The starting design is a 63-residue minibinder that lays its second and third helices against a lytic transglycosylase domain-containing protein from Neisseria gonorrhoeae.

Target sequence: AQREETLADVVASVMRSSVGSVNPPRLVFDNPKEGERWLSAMSARLARFVPDEGERRRLLVNIQYESSRAGLDTQIVLGLIEVESAFRQYAISGVGARGLMQVMPFWKNYIGKPAHNLFDIRTNLRYGCTILRHYRNLEKGDIVRALARFNGSLGSNKYPNAVLGAWRNRWQWR

Starting binder: MTIEEFLKKKGSGAEGFSPGNFPHLKKELEKYLKKDPNSELAKELKKLYEEAKKKLEELIKKE

This is the structural model for those sequences.
């Protein structure tokens, strides 16, 4: 789980702006035909976790949008969500991490609002992608170290290997 | 028609609501009510459960 840290005022301000955006989710592909192919392929792979097709498509649009908006590799984010929650909206860890990306509640104080519902699909993805991007910036693009920070286990590759393994085994695209 | 029957036959989740998540929400609520019914998490889950149940009942009426 994420660990509390001191955020520079500028960093906190950027993250608050990211979390506060109200733009509706949409697929972000230069070629709409590729977006359609991606959505269909990912929906088939997601079926083992989420049986309903309409729910799969809406979830995937949110994931792709929020990961793209944060400048993250969507396919790695899919692997992360599999490891964190198995795509269960209401997943709860022993330390209180919530939802799809297992966001710790203390982030609401730093970059959001107390009223935010961290089990809400759109809200959870917005927070989680914003937080993962922050860790990637801290680690100067090193995704392995960023993933370790996301899990609160910097110095171990156990969690990064699980996420990248899920990515390699299930969520590769092209 | 019961919520369970509805969940087995219905298609997509509409308007941001994901009906397929209702059984998971119910299970989490039951777990945390058993551990500590007065905890903030139990109260949060109960509110979410009642909202989801109401939404499902509205969707069933449309059927």
């Amino acid at each position: 789980a994420q660990r509390e840290e001191t955020l520079a005022d500028v960093v906190a301000s950027v993250m608050r702006s990211s979390v506060g955006s109200v733009n509706p989710p949409r697929l972000v592909f230069d070629n709409p035909k590729e977006g359609e192919r991606w959505l269909s392929a990912m929906s088939a792979r997601l079926a083992r976790f989420v049986p309903d097709e309409g729910e799969r498509r809406r979830l995937l649009v949110n994931i792709q949008y929020e990961s793209s908006r944060a400048g993250l590799d969507t396919q790695i984010v899919l692997g992360l969500i599999e490891v964190e929650s198995a795509f269960r909206q209401y997943a709860i860890s022993g330390v209180g991490a919530r939802g799809l990306m297992q966001v710790m509640p203390f982030w609401k104080n730093y970059i959001g609002k107390p009223a935010h519902n961290l089990f809400d699909i759109r809200t959870n993805l917005r927070y989680g992608c914003t937080i993962l991007r922050h860790y990637r910036n801290l680690e100067k693009g090193d995704i392995v170290r960023a993933l370790a920070r996301f899990n609160g286990s910097l110095g171990s590759n156990k969690y990064p290997n699980a996420v990248l393994g899920a990515w390699r085994n299930r969520w590769q695209w092209r | 028609m019961t919520i369970e029957e509805f969940l087995k036959k219905k298609g997509s989740g509409a308007e941001g609501f994901s009906p397929g998540n209702f059984p998971h929400l119910k299970k989490e609520l039951e777990k945390y009510l058993k551990k500590d019914p007065n905890s903030e998490l139990a109260k949060e889950l109960k509110k979410l459960y009642e909202e989801a149940k109401k939404k499902l009942e509205e969707l069933i009426k449309k059927e």

Nothing here is measured: every structure and every effect on binding is a computed prediction.

From binder helix 3, L41 and L45 rest on target I92 and F119, L48 also meets target F119, and E44 forms a salt bridge with target R98. From helix 2, N21 and L25 lie against target Y90, H24 against target R88, and Y32 against target I92. Hydrogen bonds join N21 to target Q89, the G20 backbone to target E55, and the backbone of G13, in the loop before helix 2, to target R58.

## Mutant 1: P23I

If P23I is introduced into the binder, binding is predicted to improve. Neither residue keeps a contact with the target, so the benefit may come from relieving helix 2 of a proline, which interrupts backbone hydrogen bonding. Nearby, S18 and N21 settle against target D52 and E55, while the hydrogen bonds of G20 and N21 to target E55 and Q89 lapse. P23I is carried forward.

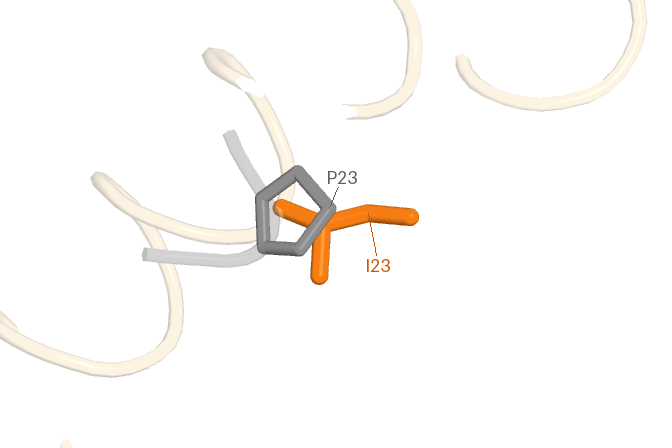
P23I, with the old side chain gray and the new one orange; target residues, blue in other close-ups, are too distant to appear. Only one of the repeated predictions is pictured each time, with dashes for its possible hydrogen bonds; only those that persist from model to model count as bonds in the text.

## Mutant 2: G13E and F17M

The G13E/F17M mutant is predicted to bind less avidly than the best design so far. Loop position 13 holds no lasting contact before or after, and methionine at 17 only grazes target Y90, as phenylalanine does. N21 even regains its hydrogen bond to target Q89, so the contacts do not explain the decline.

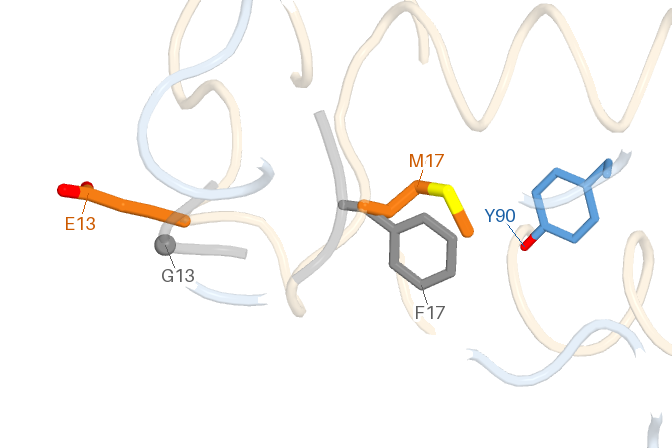
G13E and F17M, shown with target Y90.

## Mutant 3: E15Q and E40V

Applied to the best design so far, E15Q with E40V is predicted to disfavor binding. Neither position engages the target steadily in either design. The loss of negative charge or valine's poor fit to a helix could be responsible.

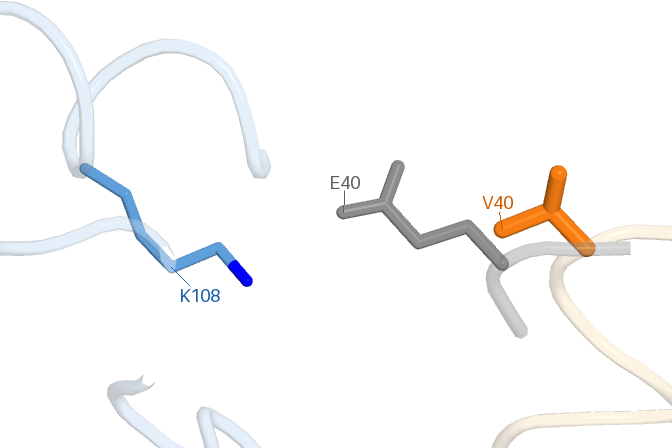
E40V, shown with target K108.

## Mutant 4: E15Q and E44A

With E15Q and E44A, predicted binding goes down. Position 15 remains out of contact. A44 touches target F119 and makes a backbone hydrogen bond to target N117, but cannot keep the salt bridge to target R98. Binder E40 takes over that pairing and L41 leans on the same arginine, apparently without making up the difference.

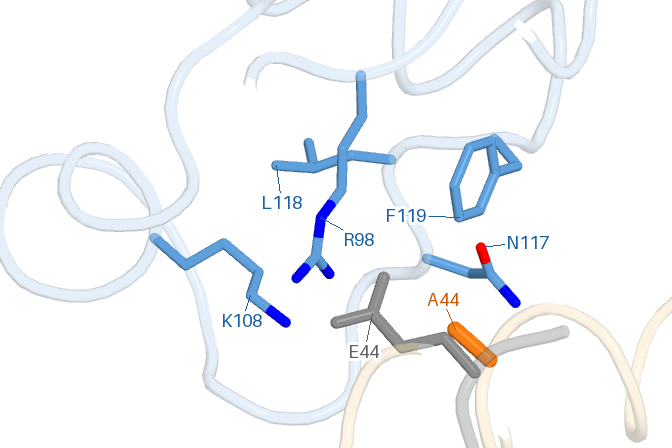
E44A among target R98, K108, N117 and F119.

## Mutant 5: E40D and E44R

If E40D and E44R are introduced, binding is expected to weaken greatly. The binder can no longer be placed reliably, so its new contacts are unknown. E40 has no regular partner to lose, which puts suspicion on E44R: it substitutes a positive charge for the acid that pairs with target R98.

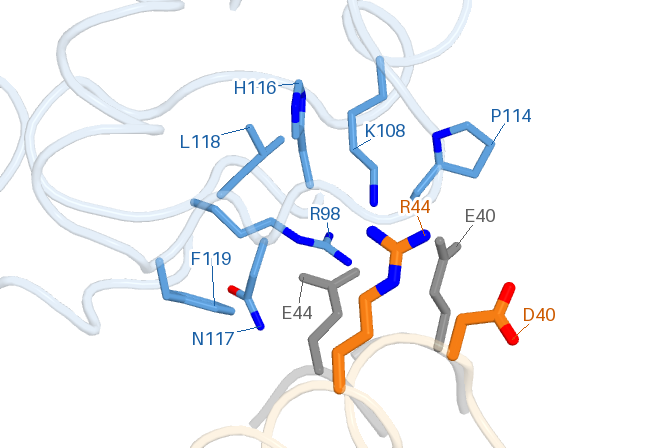
E44R and E40D laid onto the earlier design's pose, with target residues including R98, K108 and F119.

## Mutant 6: G16N and L25F

The G16N/L25F mutant is expected to bind far less avidly than the best design so far. Beforehand, G16 brushes target R58 and L25 sits on target Y90; afterward, no dependable arrangement emerges. The loop may need glycine's backbone freedom, or phenylalanine may be too large for leucine's place.

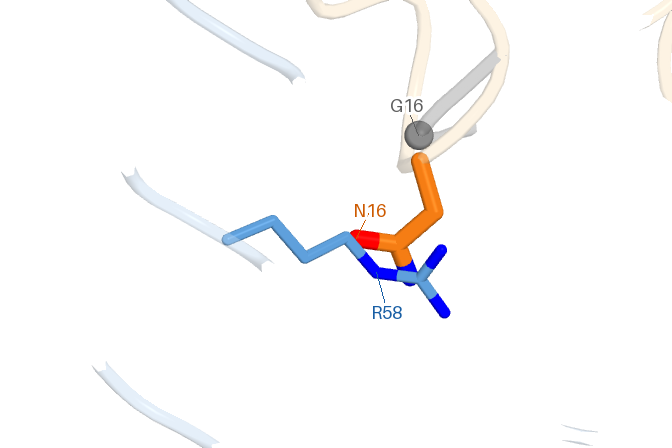
G16N superimposed on the earlier design's pose, with target R58.

## Mutant 7: F17M and E28Q

Applied together, F17M and E28Q favor binding in the prediction. E28 only skims target R88, Y90 and I92, whereas Q28 hydrogen bonds to the backbone of target Y90 and rests on target I92. An amide can donate a hydrogen bond and is easier to bury than a carboxylate, which plausibly suits this site.

M17 stays at the margin, lightly touching target R58 and Y90. Binder S12 and G16 gain hydrogen bonds to target E55 and R58, while H24 loses one to target R88. Both replacements are carried forward.

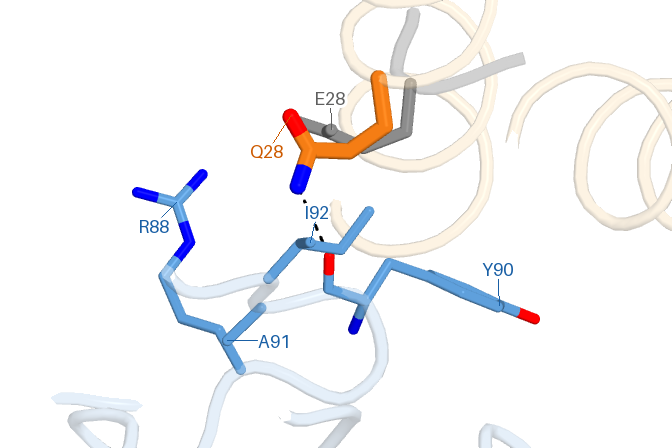
E28Q beside target R88, Y90, A91 and I92.

## Mutant 8: L41F

With L41F, predicted binding falls sharply. Leucine fits against target I92 and F119, but the mutant has no trustworthy placement on the target. Since both side chains are hydrophobic, the likely problem is shape: a broad, rigid ring may not fit the space leucine fills.

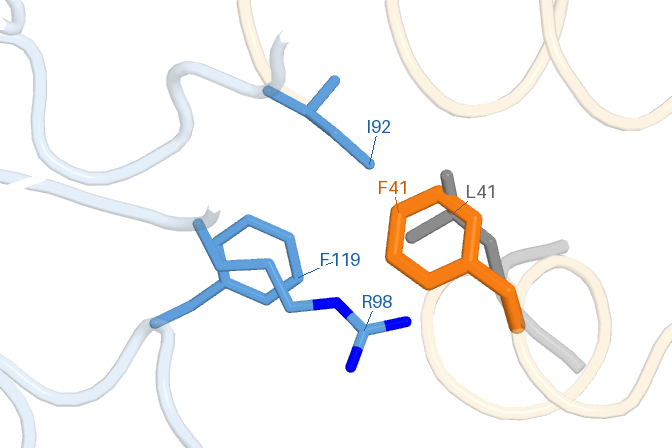
L41F with target I92, R98 and F119.

## Mutant 9: Q28L

If Q28L is introduced, binding is predicted to weaken markedly. Leucine lies against target Y90 but gives up glutamine's hydrogen bond to that residue's backbone and its contact with target I92. Binder S12 also lets go of target E55. This lone replacement suggests that hydrophobic contact at 28 cannot stand in for the hydrogen bond.

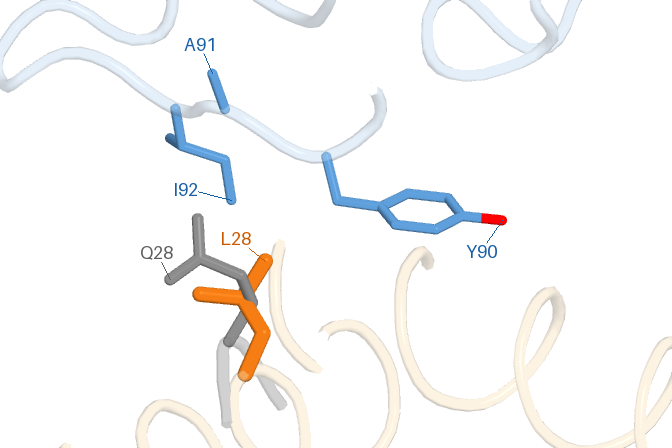
Q28L beside target Y90, A91 and I92.

## Mutant 10: G13E, P19L and L33E

The G13E/P19L/L33E mutant is predicted to bind more avidly than the best design so far. Where G13 has no stable partner, E13 forms a salt bridge with target R58, touches target G54 and makes a backbone hydrogen bond to target D52, despite their like charges. Positions 19 and 33 remain off the interface. Elsewhere, E44 adds a salt bridge to target K108 and L41 reaches target R98, while S12 loses hydrogen bonds to target D52 and E55.

G13E finds no such contacts in mutant 2, so its value seems to depend on the surrounding sequence; perhaps removing P19 lets the loop settle differently. All three replacements are carried forward.

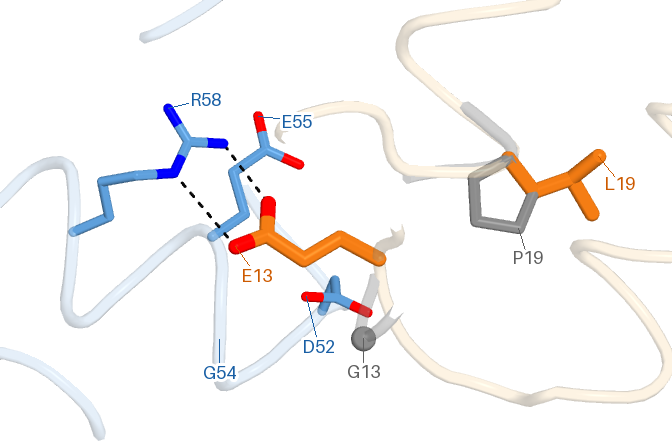
G13E and P19L with target D52, G54, E55 and R58, the old binder laid onto the new pose.

## Mutant 11: E44W and L45F

Applied to the best design so far, E44W with L45F strongly disfavors predicted binding. W44 lies along target A115, H116 and N117, forfeiting the salt bridges to target R98 and K108. F45 keeps leucine's contacts with target I92 and F119 and adds target Y90, but E13 loses its bonds to target D52 and R58. The extra aromatic surface seems a poor exchange for these polar pairings.

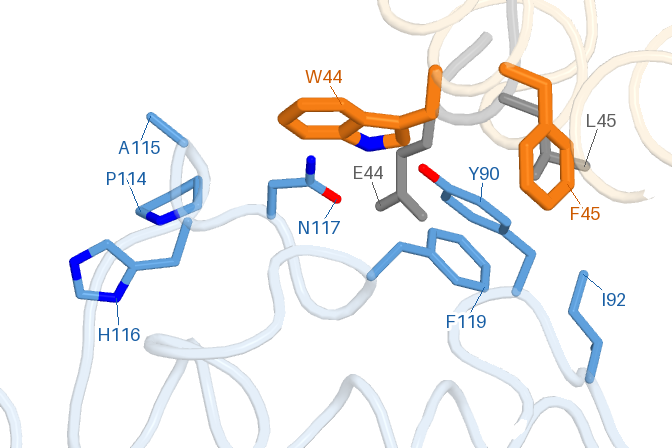
E44W and L45F with target residues including Y90, I92, H116, N117 and F119.

## Mutant 12: S12G and L25V

With S12G and L25V, computed binding drops steeply. Locally, little changes: position 12 still grazes target D52, and V25 still meets target Y90. However, E13 loses its hydrogen bond to target D52 and its contact with target G54, and S18 leaves target D52. A more flexible loop, or a shorter side chain at 25, could unsettle this region.

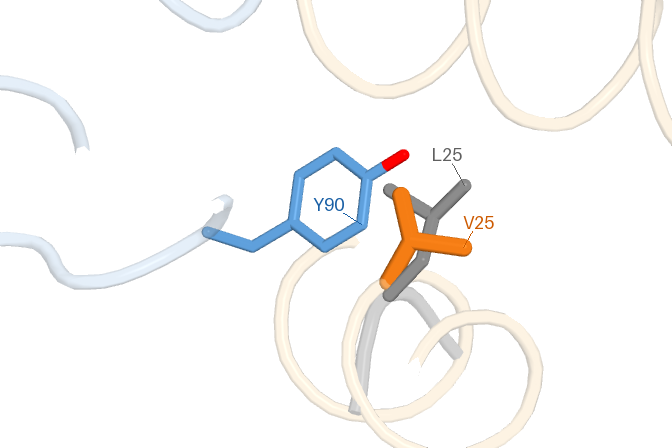
L25V beside target Y90.

## Mutant 13: E44S and L48Y

If E44S and L48Y are introduced, binding is expected to weaken greatly. S44 trades the salt bridges for a backbone hydrogen bond to target N117 and contact with target F119. Y48 leaves leucine's place on those two residues to hydrogen bond with target Q89 and touch target Y90 and D120. Although E40 picks up target R98, E13 disengages from target D52 and G54. The new contacts appear to be worth less than those they displace.

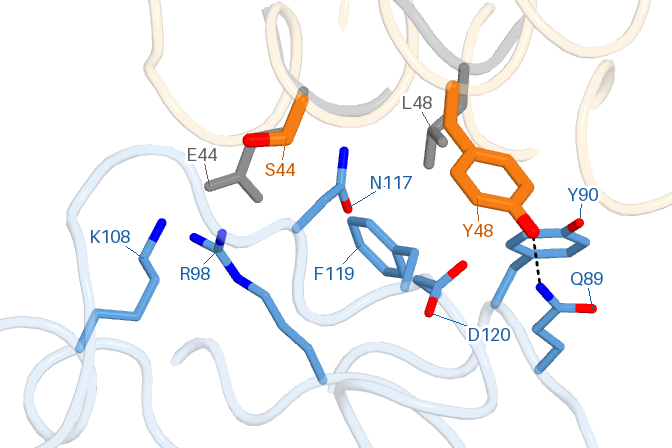
L48Y and E44S among target Q89, Y90, R98, K108, N117, F119 and D120.

## Mutant 14: G11A and S18Q

The G11A/S18Q mutant is expected to bind much less avidly than the best design so far. S18 touches target D52 and hydrogen bonds to target E55, but the longer glutamine merely brushes the latter. A11 loses glycine's faint contact with target D52, and E13 again parts from target D52 and G54. The loop may rely on a small residue at either position, or both.

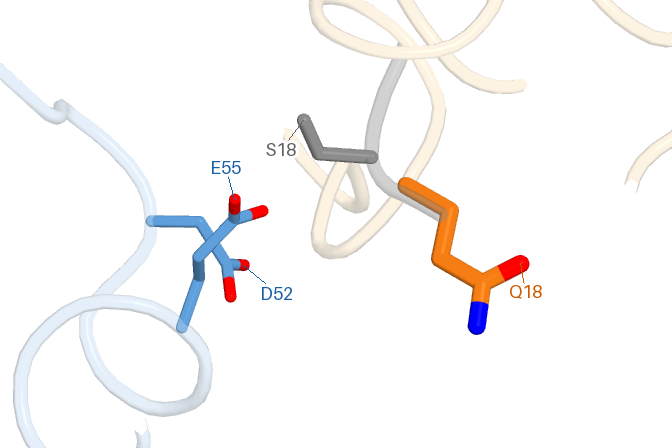
S18Q with target D52 and E55.

## Mutant 15: N21I and E44Y

Applied together, N21I and E44Y are predicted to disfavor binding heavily. I21 rests on target E55 and Y90 but cannot make asparagine's hydrogen bonds to target E55 and Q89. Y44 hydrogen bonds to target N117 and meets target F119 in place of the salt bridges. The binder shifts, and E13 loses contacts too, plausibly because both helices have lost polar anchors.

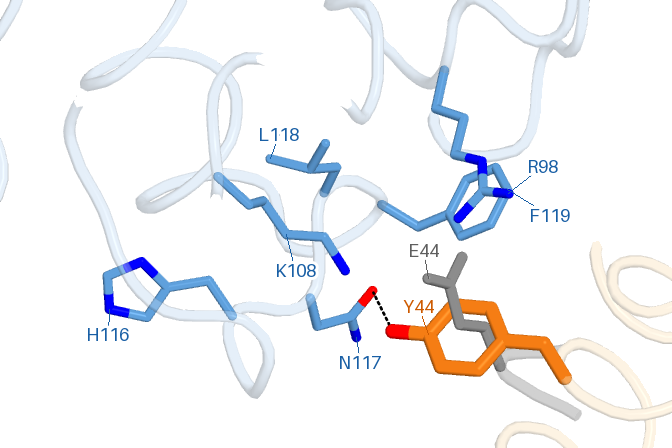
E44Y among target residues including R98, K108, N117 and F119.

## Mutant 16: S12D and L41V

With S12D and L41V, predicted binding stays about where it is. V41 retains leucine's contacts with target I92, R98 and F119, suggesting that this site accepts a smaller aliphatic group more readily than a ring. D12 puts a like charge near target D52, which serine only grazes, with no evident net cost. Neither replacement is kept.

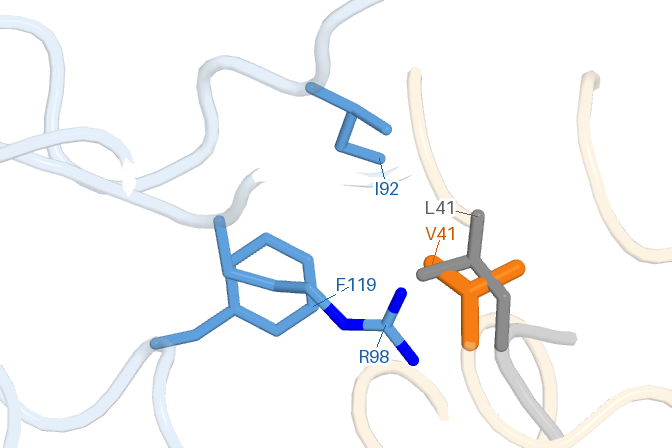
L41V with target I92, R98 and F119.

## Mutant 17: Q28N and L48V

If Q28N and L48V are introduced, binding is predicted to improve. N28 preserves the hydrogen bond to the target Y90 backbone and the contact with target I92, using a shorter side chain that may lose less freedom on binding. V48 only skims target Y90, N117 and F119, where leucine sits against the latter two. M17 now settles on target Y90, while S18 leaves target D52. The shorter pair may seat the binder better, though neither can be credited alone. Both are carried forward.

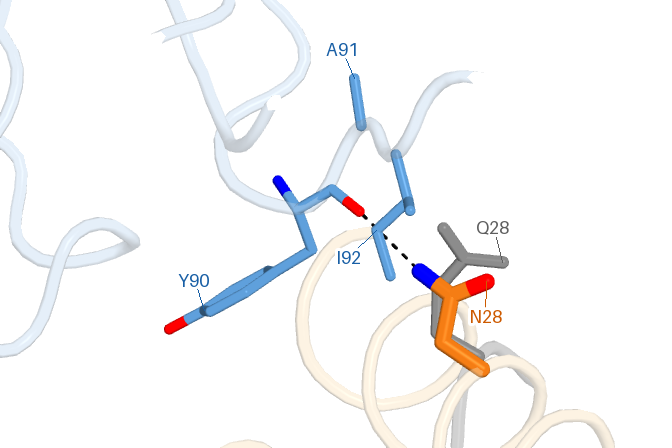
Q28N beside target Y90, A91 and I92.

## Mutant 18: G16A and L45I

The G16A/L45I mutant is predicted to bind less avidly than the best design so far. Like leucine, I45 contacts target I92 and F119. A16, however, loses glycine's backbone hydrogen bond to target R58, and E13 withdraws from target D52. As in mutant 6, a need for glycine at 16 is plausible but not isolated.

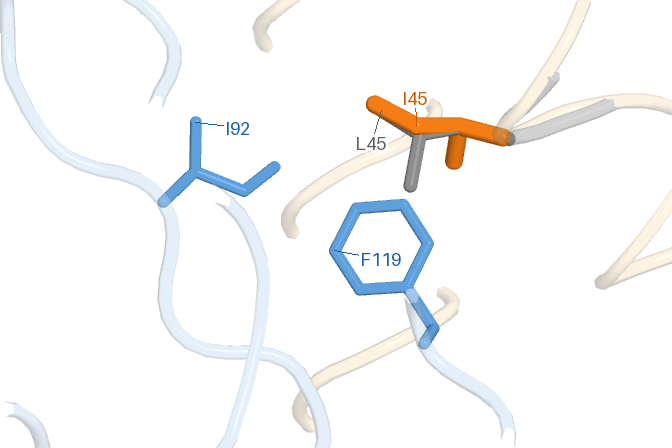
L45I with target I92 and F119.

## Mutant 19: E44R and V48N

Applied to the best design so far, E44R with V48N strongly disfavors computed binding. The binder moves, leaving R44 just touching target F49 and N48 just touching target R88. The salt bridges to target R98 and K108 vanish, along with valine's light contacts and the hold of E13 on target D52. As in mutant 5, repulsion between the new arginine and the target's basic residues is a reasonable inference.

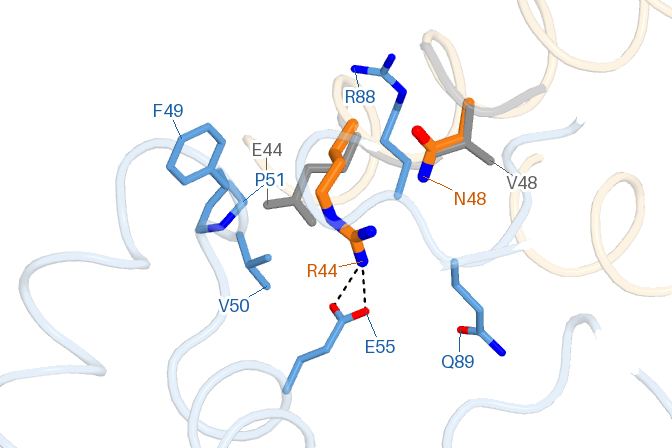
E44R and V48N with target residues including F49, E55, R88 and Q89, the old binder laid onto the new pose.

## What the target asks of a binder

The best design overall is mutant 17, which has a confidently modelled interface and is predicted to bind far better than the start. Relative to the starting binder, it carries G13E, F17M, P19L, P23I, E28N, L33E and L48V.

Final binder: MTIEEFLKKKGSEAEGMSLGNFIHLKKNLEKYEKKDPNSELAKELKKVYEEAKKKLEELIKKE

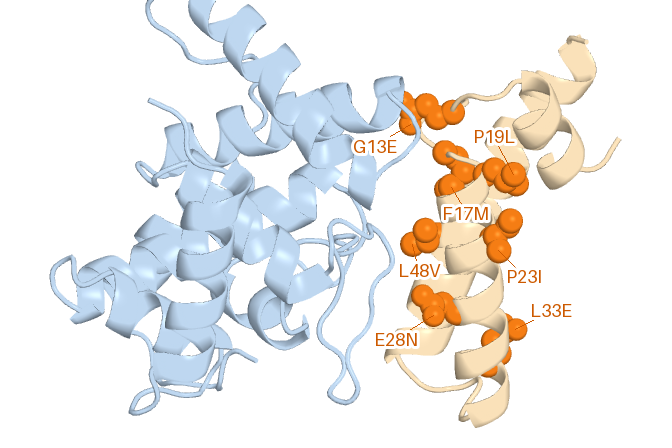
The final complex, with the target pale blue, the binder pale orange and side chains that differ from the start as orange spheres.

The predictions favor a hydrophobic center of modest bulk. Binder L25, L41 and L45, flanked by M17, H24 and Y32, cover target Y90, I92 and F119. Valine appears acceptable at 41 and 48, though the mutant with valine at 25 fares badly. Aromatic rings are best avoided at 41 and, on the weaker evidence of paired replacements, at 25, 45 and 48.

Around this center, the predictions favor specific polar partners: an amide at 28 for the backbone of target Y90, asparagine at 21 for target E55 and Q89, and glutamate at 44 for target R98 and K108. Every mutant lacking E44 does worse, although each also carries another change. In the loop, the predictions favor glutamate at 13 when it can reach target R58, supported by glycine at 16 and serine at 18, with no proline at 23 in the adjoining helix. They argue against enlarging those small loop residues, placing a positive charge at 44, and exchanging a hydrogen bond or salt bridge for more hydrophobic surface.